Student: The target is a coenzyme Q-binding protein COQ10 START domain-containing protein from Nitrososphaerota: MPQFSFEKTSTASRDAVYRVFSDYENYQRTSPEFFPSIRIRSVRNNVAVVEEHMNLGDEEFVIMAKHVTDEPVLHDVYVIGGDAKGSHIQEQFIETPEGTKILVDVDLKLKGKMKLGGMFSKNRYQENYEEILDNFIKIAEN

The starting binder is a nanobody: EVQLVESGGGVVQPGGSLRLSCVASRITSSIENMAWYRQTPGNQRDWLATIRDSGSTRYADSVKGRFTVSRDNAKNTVYLQMNSLRPEDTALYYCRDTFDGYWGQGTLVTVSS

Co-folded model of the target and the binder:
Amino acid sequence: MPQFSFEKTSTASRDAVYRVFSDYENYQRTSPEFFPSIRIRSVRNNVAVVEEHMNLGDEEFVIMAKHVTDEPVLHDVYVIGGDAKGSHIQEQFIETPEGTKILVDVDLKLKGKMKLGGMFSKNRYQENYEEILDNFIKIAEN
Amino acid sequence: EVQLVESGGGVVQPGGSLRLSCVASRITSSIENMAWYRQTPGNQRDWLATIRDSGSTRYADSVKGRFTVSRDNAKNTVYLQMNSLRPEDTALYYCRDTFDGYWGQGTLVTVSS
């Protein structure tokens, strides 16, 4: 199962970066090439359940994602249904003199054909996910 | 709603050890993914360790090798074993249910001679 972690930096403020990374309602509008479809299923306080179509490179994941937030510092995404069920993304946002540092930890649970590919392509999943986050950083810096 | 209560904090000398506990109550099922954080005055809470319902663990580089997270699902309890403590480990320590976003109230750890 691919597990990977990495860090990103941005010149944008922590609030600006956090808002973009956690703005699941607008993922489809702002990043349609990565999120062709978003449907909010429920929202209760800092917890939302969202149906997402997500392109990770050439692979489309259709998932039920649970977003858990503690603004402007923490964003967790749990895949509670669909493709990659059981996966967890942990994002921490740290204010710096130069802007923001983002610490990302991903525990990706793959099955069937995806599981076999994942054993040999960990770097590809990380690179493709980083591409999505790099897009979010560009949005936050505008 | 879930209530998380940390305990086990106190005053310890540098190089010493402490074991923190986090007990979950008012739950209808077992605890989910849990994490430990710490906070010093004027700073945001720093992530230290995560333990998933599978038992899988992850650690921040600053504590890797010194701290160990574990769980006892029958008691709805998560532990943080802290060894080789340093003055910079002085902080208010929190547990969090990362699956639903609940925080405990914290337990104070002071490392001083």

Where do they meet?

Tutor: Mostly across the target's beta strands. The structures and binding outcomes here all come from computation, and none is measured. Numbering is sequential along each chain, with no antibody scheme.

The binder's CDR3 loop lies against target Lys66, Tyr78 and Ile80, while CDR2 faces target His88, Gln90 and the acidic pair Asp105 and Asp107. The framework joins in: its Tyr37 and Trp103 cover target Leu74, and its Gln44 reaches target Arg14 and Ile94.

Student: What do the binder mutations Arg52Lys and Thr98Arg do?

Tutor: They give a poorer predicted binder, so the start remains our baseline. Arg52 hydrogen-bonds to target His88 and forms salt bridges with the acidic pair, whereas Lys52 only rests against that histidine. Arg98 trades threonine's hydrogen bond to target Tyr78 for salt bridges to target Asp70 and Asp76. The binder shifts and its Gln44 loses its hydrogen bonds, so the new charge pairs apparently cannot cover the losses.

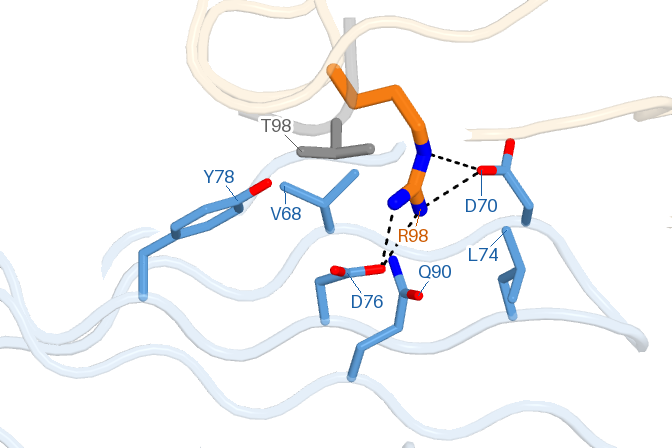
Thr98Arg near target Asp70, Asp76 and Tyr78, with the old side chain gray, the new one orange and target residues blue. Each close-up shows one of several predicted models, with close polar atoms joined by dashes; the text counts only contacts that most of the models share.

Student: How about Asn33Ala with Arg58Asn?

Tutor: This mutant is a better predicted binder and becomes the baseline. Ala33 keeps asparagine's contact with target Tyr78. Asn58 replaces a salt bridge to target Asp105 with a hydrogen bond and close packing. Binder Ser56 gains a hydrogen bond to target Gln3, and the backbone of binder Phe99 gains one to target Tyr78. Smaller side chains may let the loops settle, though neither mutation can take the credit alone.

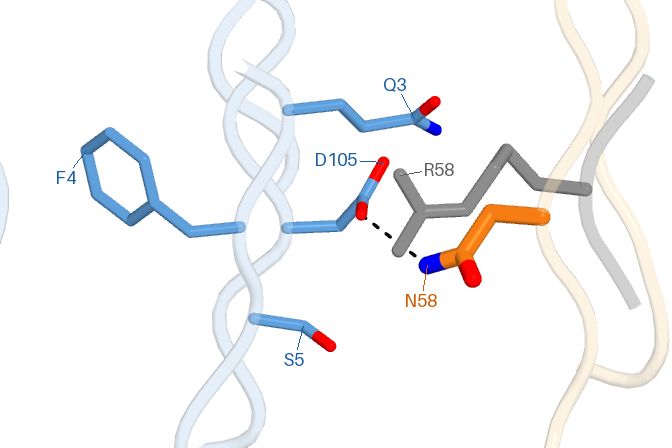
Arg58Asn beside target Gln3, Ser5 and Asp105.

Student: What happens with Thr50Met and Ser56Asp?

Tutor: The result is a far poorer predicted binder. Met50 touches target Gln90 but lacks threonine's hydrogen bond to it. Asp56 likewise touches target Gln3 without serine's bond, and brings a negative charge near target Asp107, which probably repels it. Binder Trp103 also loses hold of target Asp70 and Leu74.

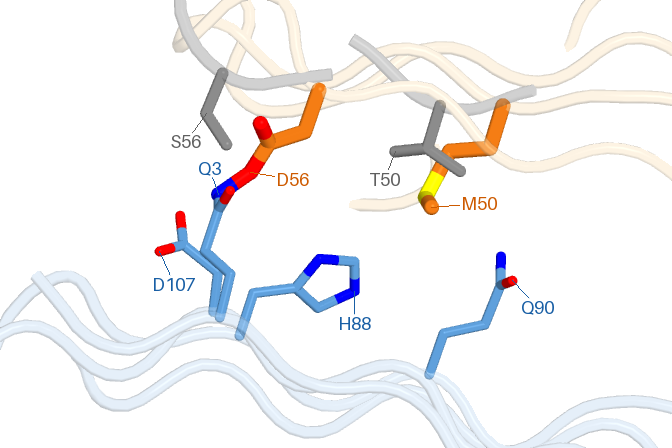
Thr50Met and Ser56Asp with target Gln3, Gln90 and Asp107.

Student: And Asp53Ile with Asp100Asn?

Tutor: That pair makes a better predicted binder, and both mutations join the baseline. Position 53 has no stable contact with the target before or after. Asn100 gives up a salt bridge to target Lys66 and only grazes that residue and target Val47 and Val68. The contacts don't explain the gain, although shedding negative charge might help near an aspartate-rich surface.

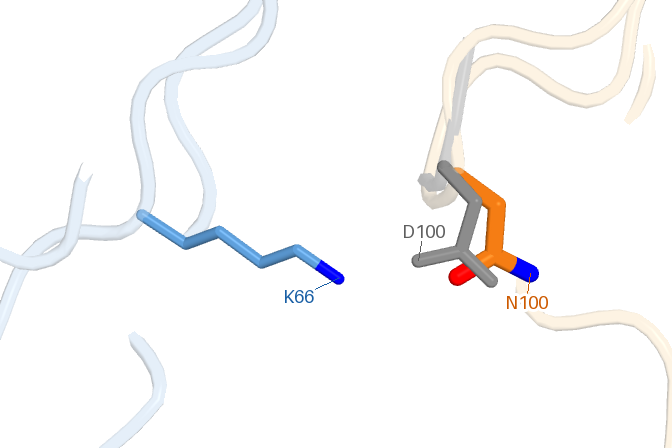
Asp100Asn next to target Lys66.

Student: What about Glu32Ile and Ile53Glu?

Tutor: It is about as good a predicted binder, and the baseline stays. Ile32 lies against target Tyr78 as glutamate does, suggesting that this contact needs no charge. Glu53, like isoleucine, finds no lasting partner, and the binder's net charge is unchanged.

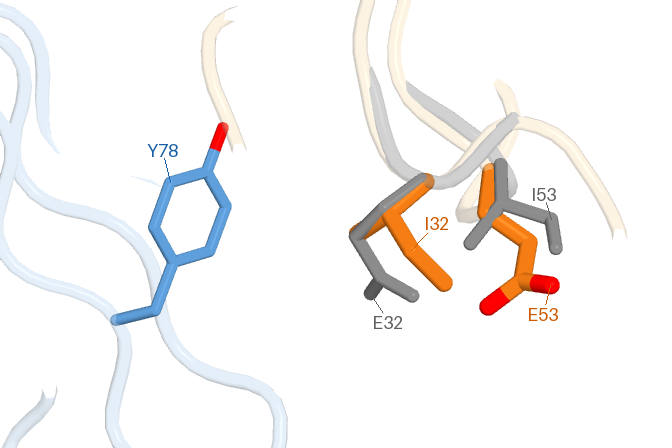
Glu32Ile and Ile53Glu, shown with target Tyr78.

Student: How do Arg52Phe and Ser54Arg fare?

Tutor: They yield a much poorer predicted binder. Phe52 lies against target Tyr78 and His88, but its ring cannot reproduce arginine's hydrogen bond to target His88 or salt bridge to target Asp105. Where Ser54 only brushes target Asp107 and Lys109, Arg54 pairs with the aspartate but brings like charge near the lysine. Binder Thr50 also loses its bond to target Gln90. Lost polar contacts and repulsion may both contribute.

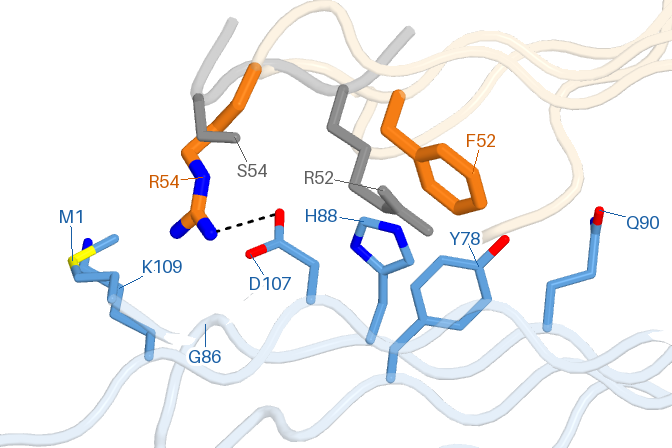
Arg52Phe and Ser54Arg among target Tyr78, His88, Asp107 and Lys109.

Student: What comes of Ser56Asn with Phe99Ile?

Tutor: A far poorer predicted binder. Asn56 hydrogen-bonds to target Asp107 instead of Gln3. Phe99 packs against target Lys66, Tyr78 and Ile80, with backbone hydrogen bonds to the first two; Ile99 loses both bonds and the Ile80 contact. The binder moves, pulling its Gln44 off target Arg14 and Ile94. A branched side chain may fit poorly where a flat ring lies.

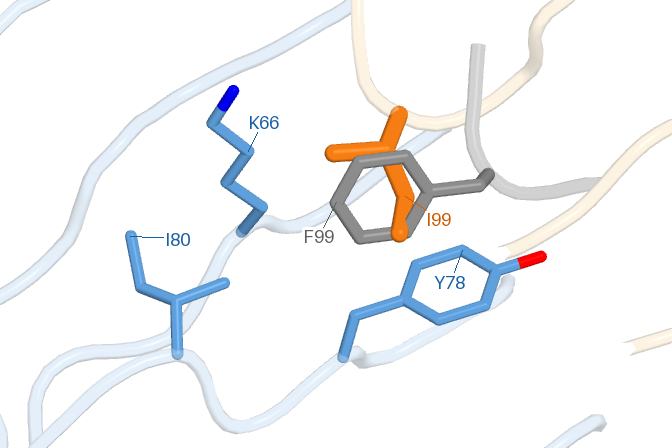
Phe99Ile against target Lys66, Tyr78 and Ile80.

Student: And Ser56Tyr with Phe99Leu?

Tutor: This too is a far poorer predicted binder. Tyr56 keeps the hydrogen bond to target Gln3, adds one to target Asp105 and touches target Asp107. Leu99 retains the backbone bond to target Lys66, but loses the one to target Tyr78 and no longer reaches target Ile80. The pose again shifts, so extra contacts at one position need not improve the whole interface.

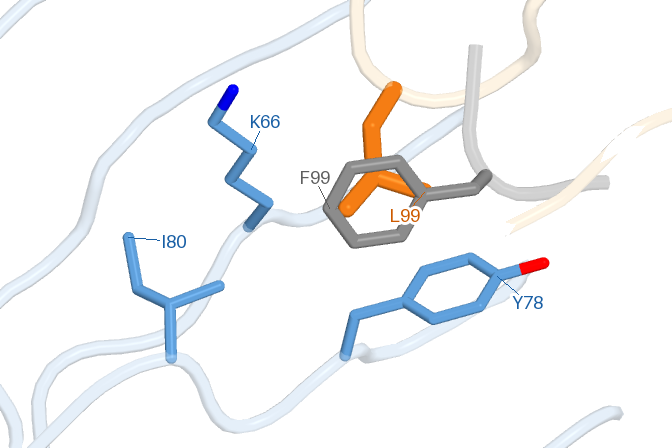
Phe99Leu beside target Lys66, Tyr78 and Ile80.

Student: What if Ile53Asp and Asn58Arg restore two starting residues?

Tutor: The mutant is a poorer predicted binder. Position 53 still has no steady partner. Arg58 replaces asparagine's hydrogen bond with a salt bridge to target Asp105, while binder Arg52 loses its own bridge to that residue, so the arginines may compete. Backbone bonds from binder Thr57 to target Gln3 and from binder Phe99 to target Tyr78 also disappear.

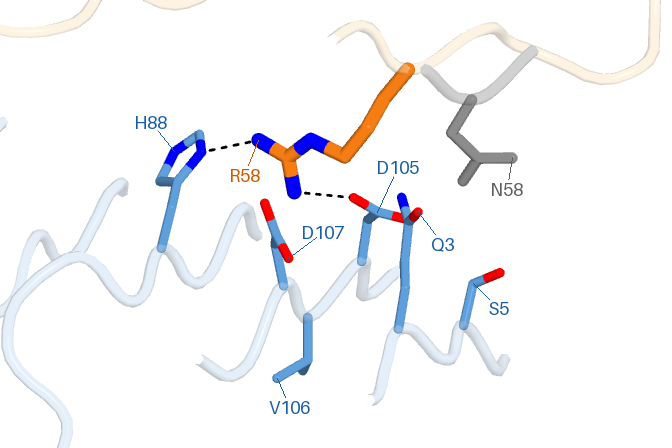
Asn58Arg near target Gln3, Asp105 and Asp107.

Student: How does Ser54Arg with Thr57Asn turn out?

Tutor: It comes out a much poorer predicted binder. Arg54 again turns serine's glancing contact into a salt bridge with target Asp107, close to the positive target Lys109, and here also bonds to the backbone of target Gly86. Asn57 loses the backbone bond to target Gln3, and the binder shifts. Both Arg54 mutants fare badly, perhaps because of that lysine, but each carries another mutation.

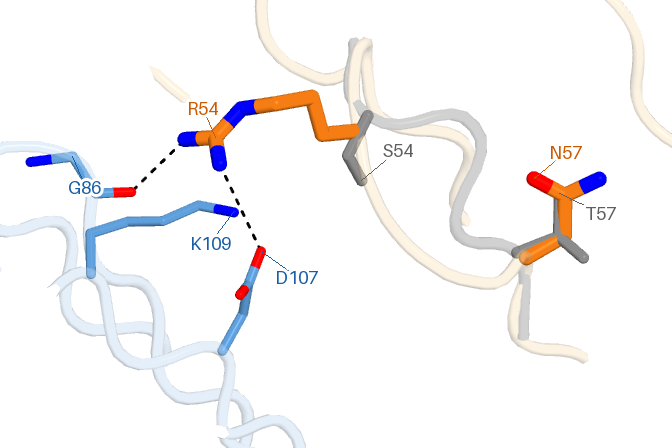
Ser54Arg and Thr57Asn with target Gly86, Asp107 and Lys109, the old binder overlaid on the new pose.

Student: What about Arg52Thr and Asn100Ile?

Tutor: They make a far poorer predicted binder. The mutant cannot be placed reliably on the target, so its contacts are unknown. Asn100 has little contact to lose, whereas Arg52 engages target His88, Asp105 and Asp107. Short, neutral threonine is the likelier culprit, though that is an inference.

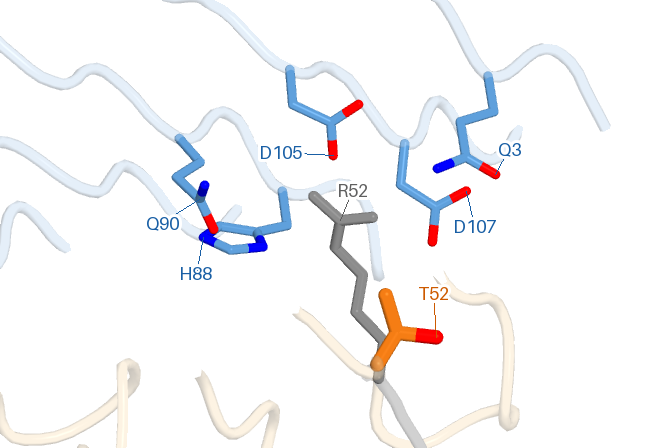
Arg52Thr near target His88, Asp105 and Asp107, with the mutant laid onto the baseline's pose.

Student: And Ile53Asp with Asn58Phe?

Tutor: That is a poorer predicted binder than the baseline. Position 53 remains without a stable contact. Phe58 spreads over target Gln3, Asp105 and Asp107 but cannot supply asparagine's hydrogen bond. Binder Arg52 loses its links to target His88 and the acidic pair, suggesting that bulk at 58 displaces it.

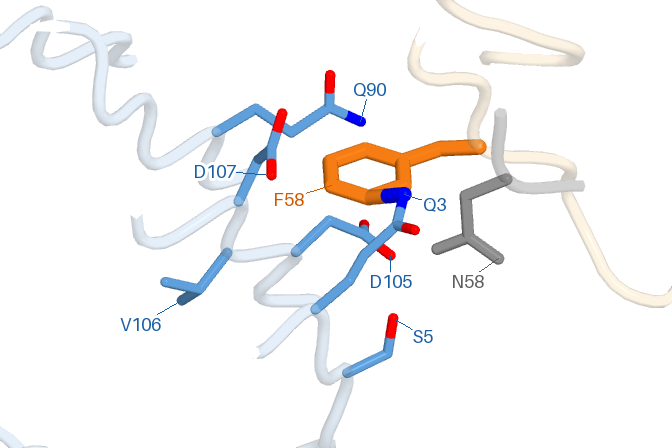
Asn58Phe beside target Gln3, Asp105 and Asp107.

Student: What does reverting with Ala33Asn and Asn58Arg do?

Tutor: It produces a far poorer predicted binder. Asn33 adds a hydrogen bond to target Tyr78, and Arg58 regains its salt bridge to target Asp105. Yet binder Trp47 comes off target Gln90, binder Arg52 stops packing against target His88, and binder Thr57 loses its bond to target Gln3. The smaller pair again seems to let neighbouring residues fit better.

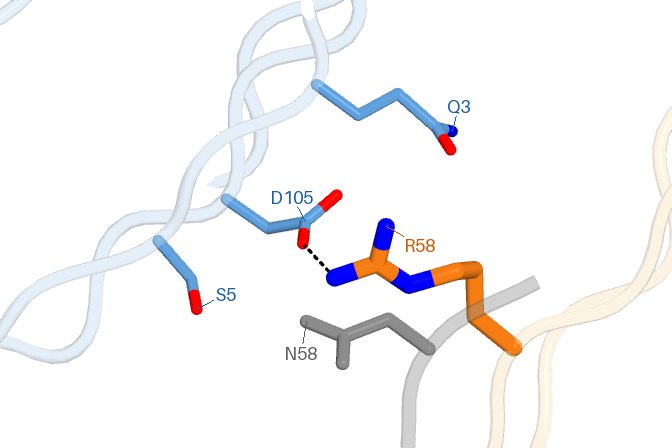
Asn58Arg with target Gln3, Ser5 and Asp105.

Student: How about Thr50Ile with Phe99Leu?

Tutor: This mutant is a much poorer predicted binder. Ile50 lacks the hydroxyl that bonds to target Gln90 and merely skims the surface. Leu99 again loses target Ile80 and the backbone bond to target Tyr78. Either loss could matter, and the pair doesn't separate them.

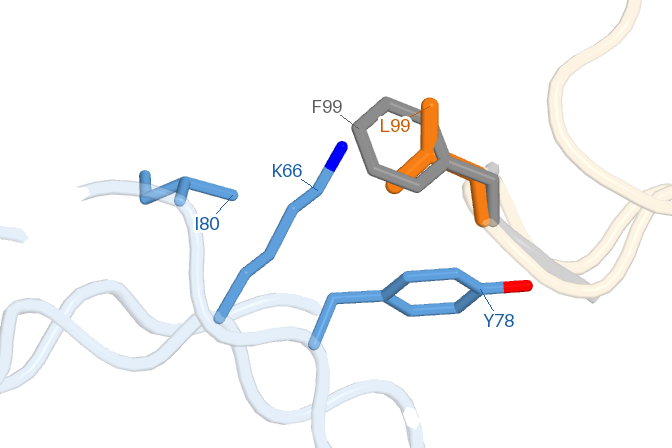
Phe99Leu with target Lys66, Tyr78 and Ile80.

Student: What follows from Thr57Ile and Asn100Asp?

Tutor: A comparable predicted binder, so neither mutation is carried forward. Ile57 only brushes target Gln3, without the backbone bond, while Asp100 restores the salt bridge to target Lys66. The effects may cancel, or both may be small.

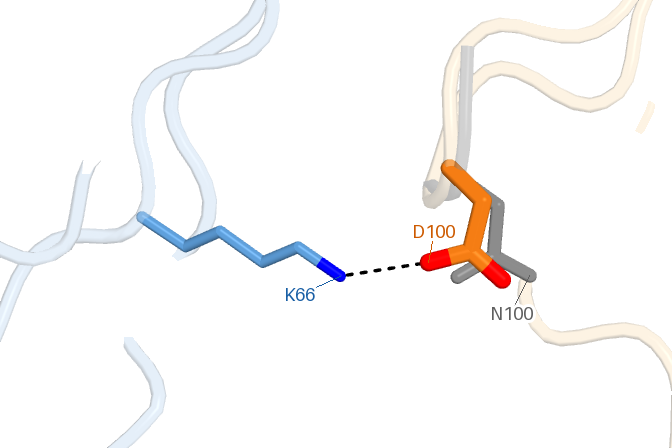
Asn100Asp beside target Lys66.

Student: And Ser56Ala with Phe99Ile?

Tutor: Together they give a far poorer predicted binder. Ala56 has no hydroxyl for target Gln3 and makes no lasting contact. Ile99 again loses both backbone bonds and target Ile80, and the framework slides, taking binder Tyr37 off target Leu74. Every mutant lacking Phe99 fares badly whatever its partner mutation, which points to the ring without isolating it.

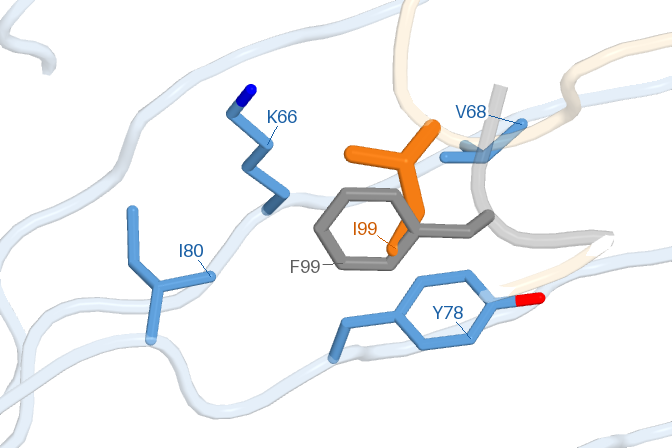
Phe99Ile among target Lys66, Val68, Tyr78 and Ile80.

Student: What do Ser54His and Ser56Lys do?

Tutor: They leave a much poorer predicted binder. His54 loses even serine's light touch on the target. Lys56 forms a salt bridge with target Asp105 but touches target Gln3 without a hydrogen bond. The binder shifts, and its Gln44 leaves target Arg14 and Ile94. Complementary charge apparently cannot make up for the altered fit.

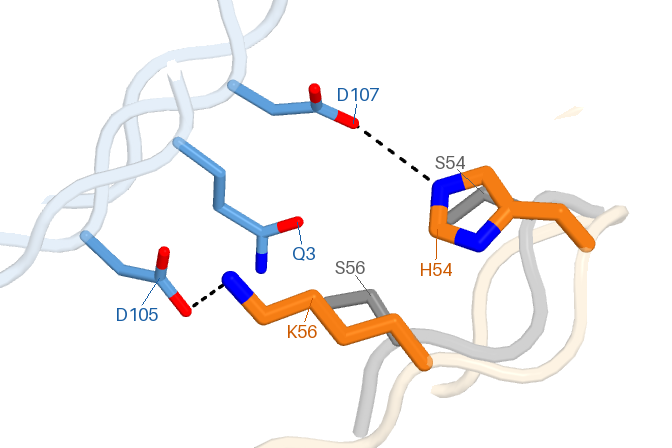
Ser54His and Ser56Lys with target Gln3, Asp105 and Asp107, the old binder overlaid on the new pose.

Student: Which design is best overall?

Tutor: The baseline carrying Asn33Ala, Asp53Ile, Arg58Asn and Asp100Asn. It is a far better predicted binder than the start, with a confidently modelled interface: EVQLVESGGGVVQPGGSLRLSCVASRITSSIEAMAWYRQTPGNQRDWLATIRISGSTNYADSVKGRFTVSRDNAKNTVYLQMNSLRPEDTALYYCRDTFNGYWGQGTLVTVSS

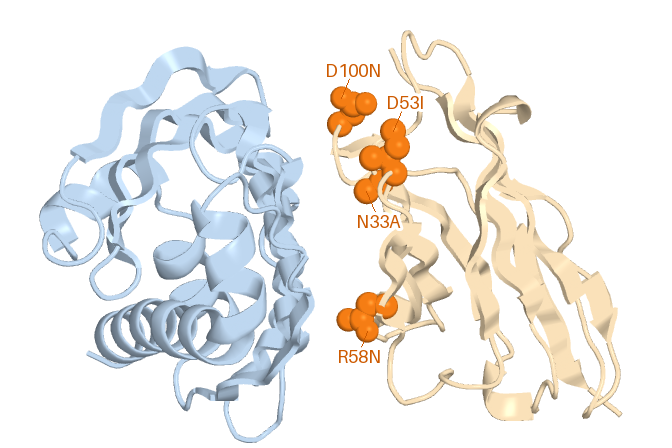
The final complex, with the target pale blue, the binder pale orange and side chains that differ from the start as orange spheres.

Student: So what does this target want from a binder?

Tutor: The predictions favor aromatic Phe99 against target Lys66, Tyr78 and Ile80, and Arg52 reaching target His88 and the acidic pair. Around that arginine they favor small hydrogen-bonding residues: Thr50 for target Gln90, Ser56 for target Gln3 and Asn58 for target Asp105. They also favor small Ala33 alongside Asn58, and a pose that keeps framework Tyr37, Gln44 and Trp103 seated. Binder positions 32, 53 and 100 appear more tolerant.

Because the mutations come in pairs, these preferences are inferences. On that footing, the predictions argue against aliphatic replacements at binder 99, replacing Arg52 or Thr50, bulky or charged residues at 54, 56 and 58, and new salt bridges that cost the surrounding contacts.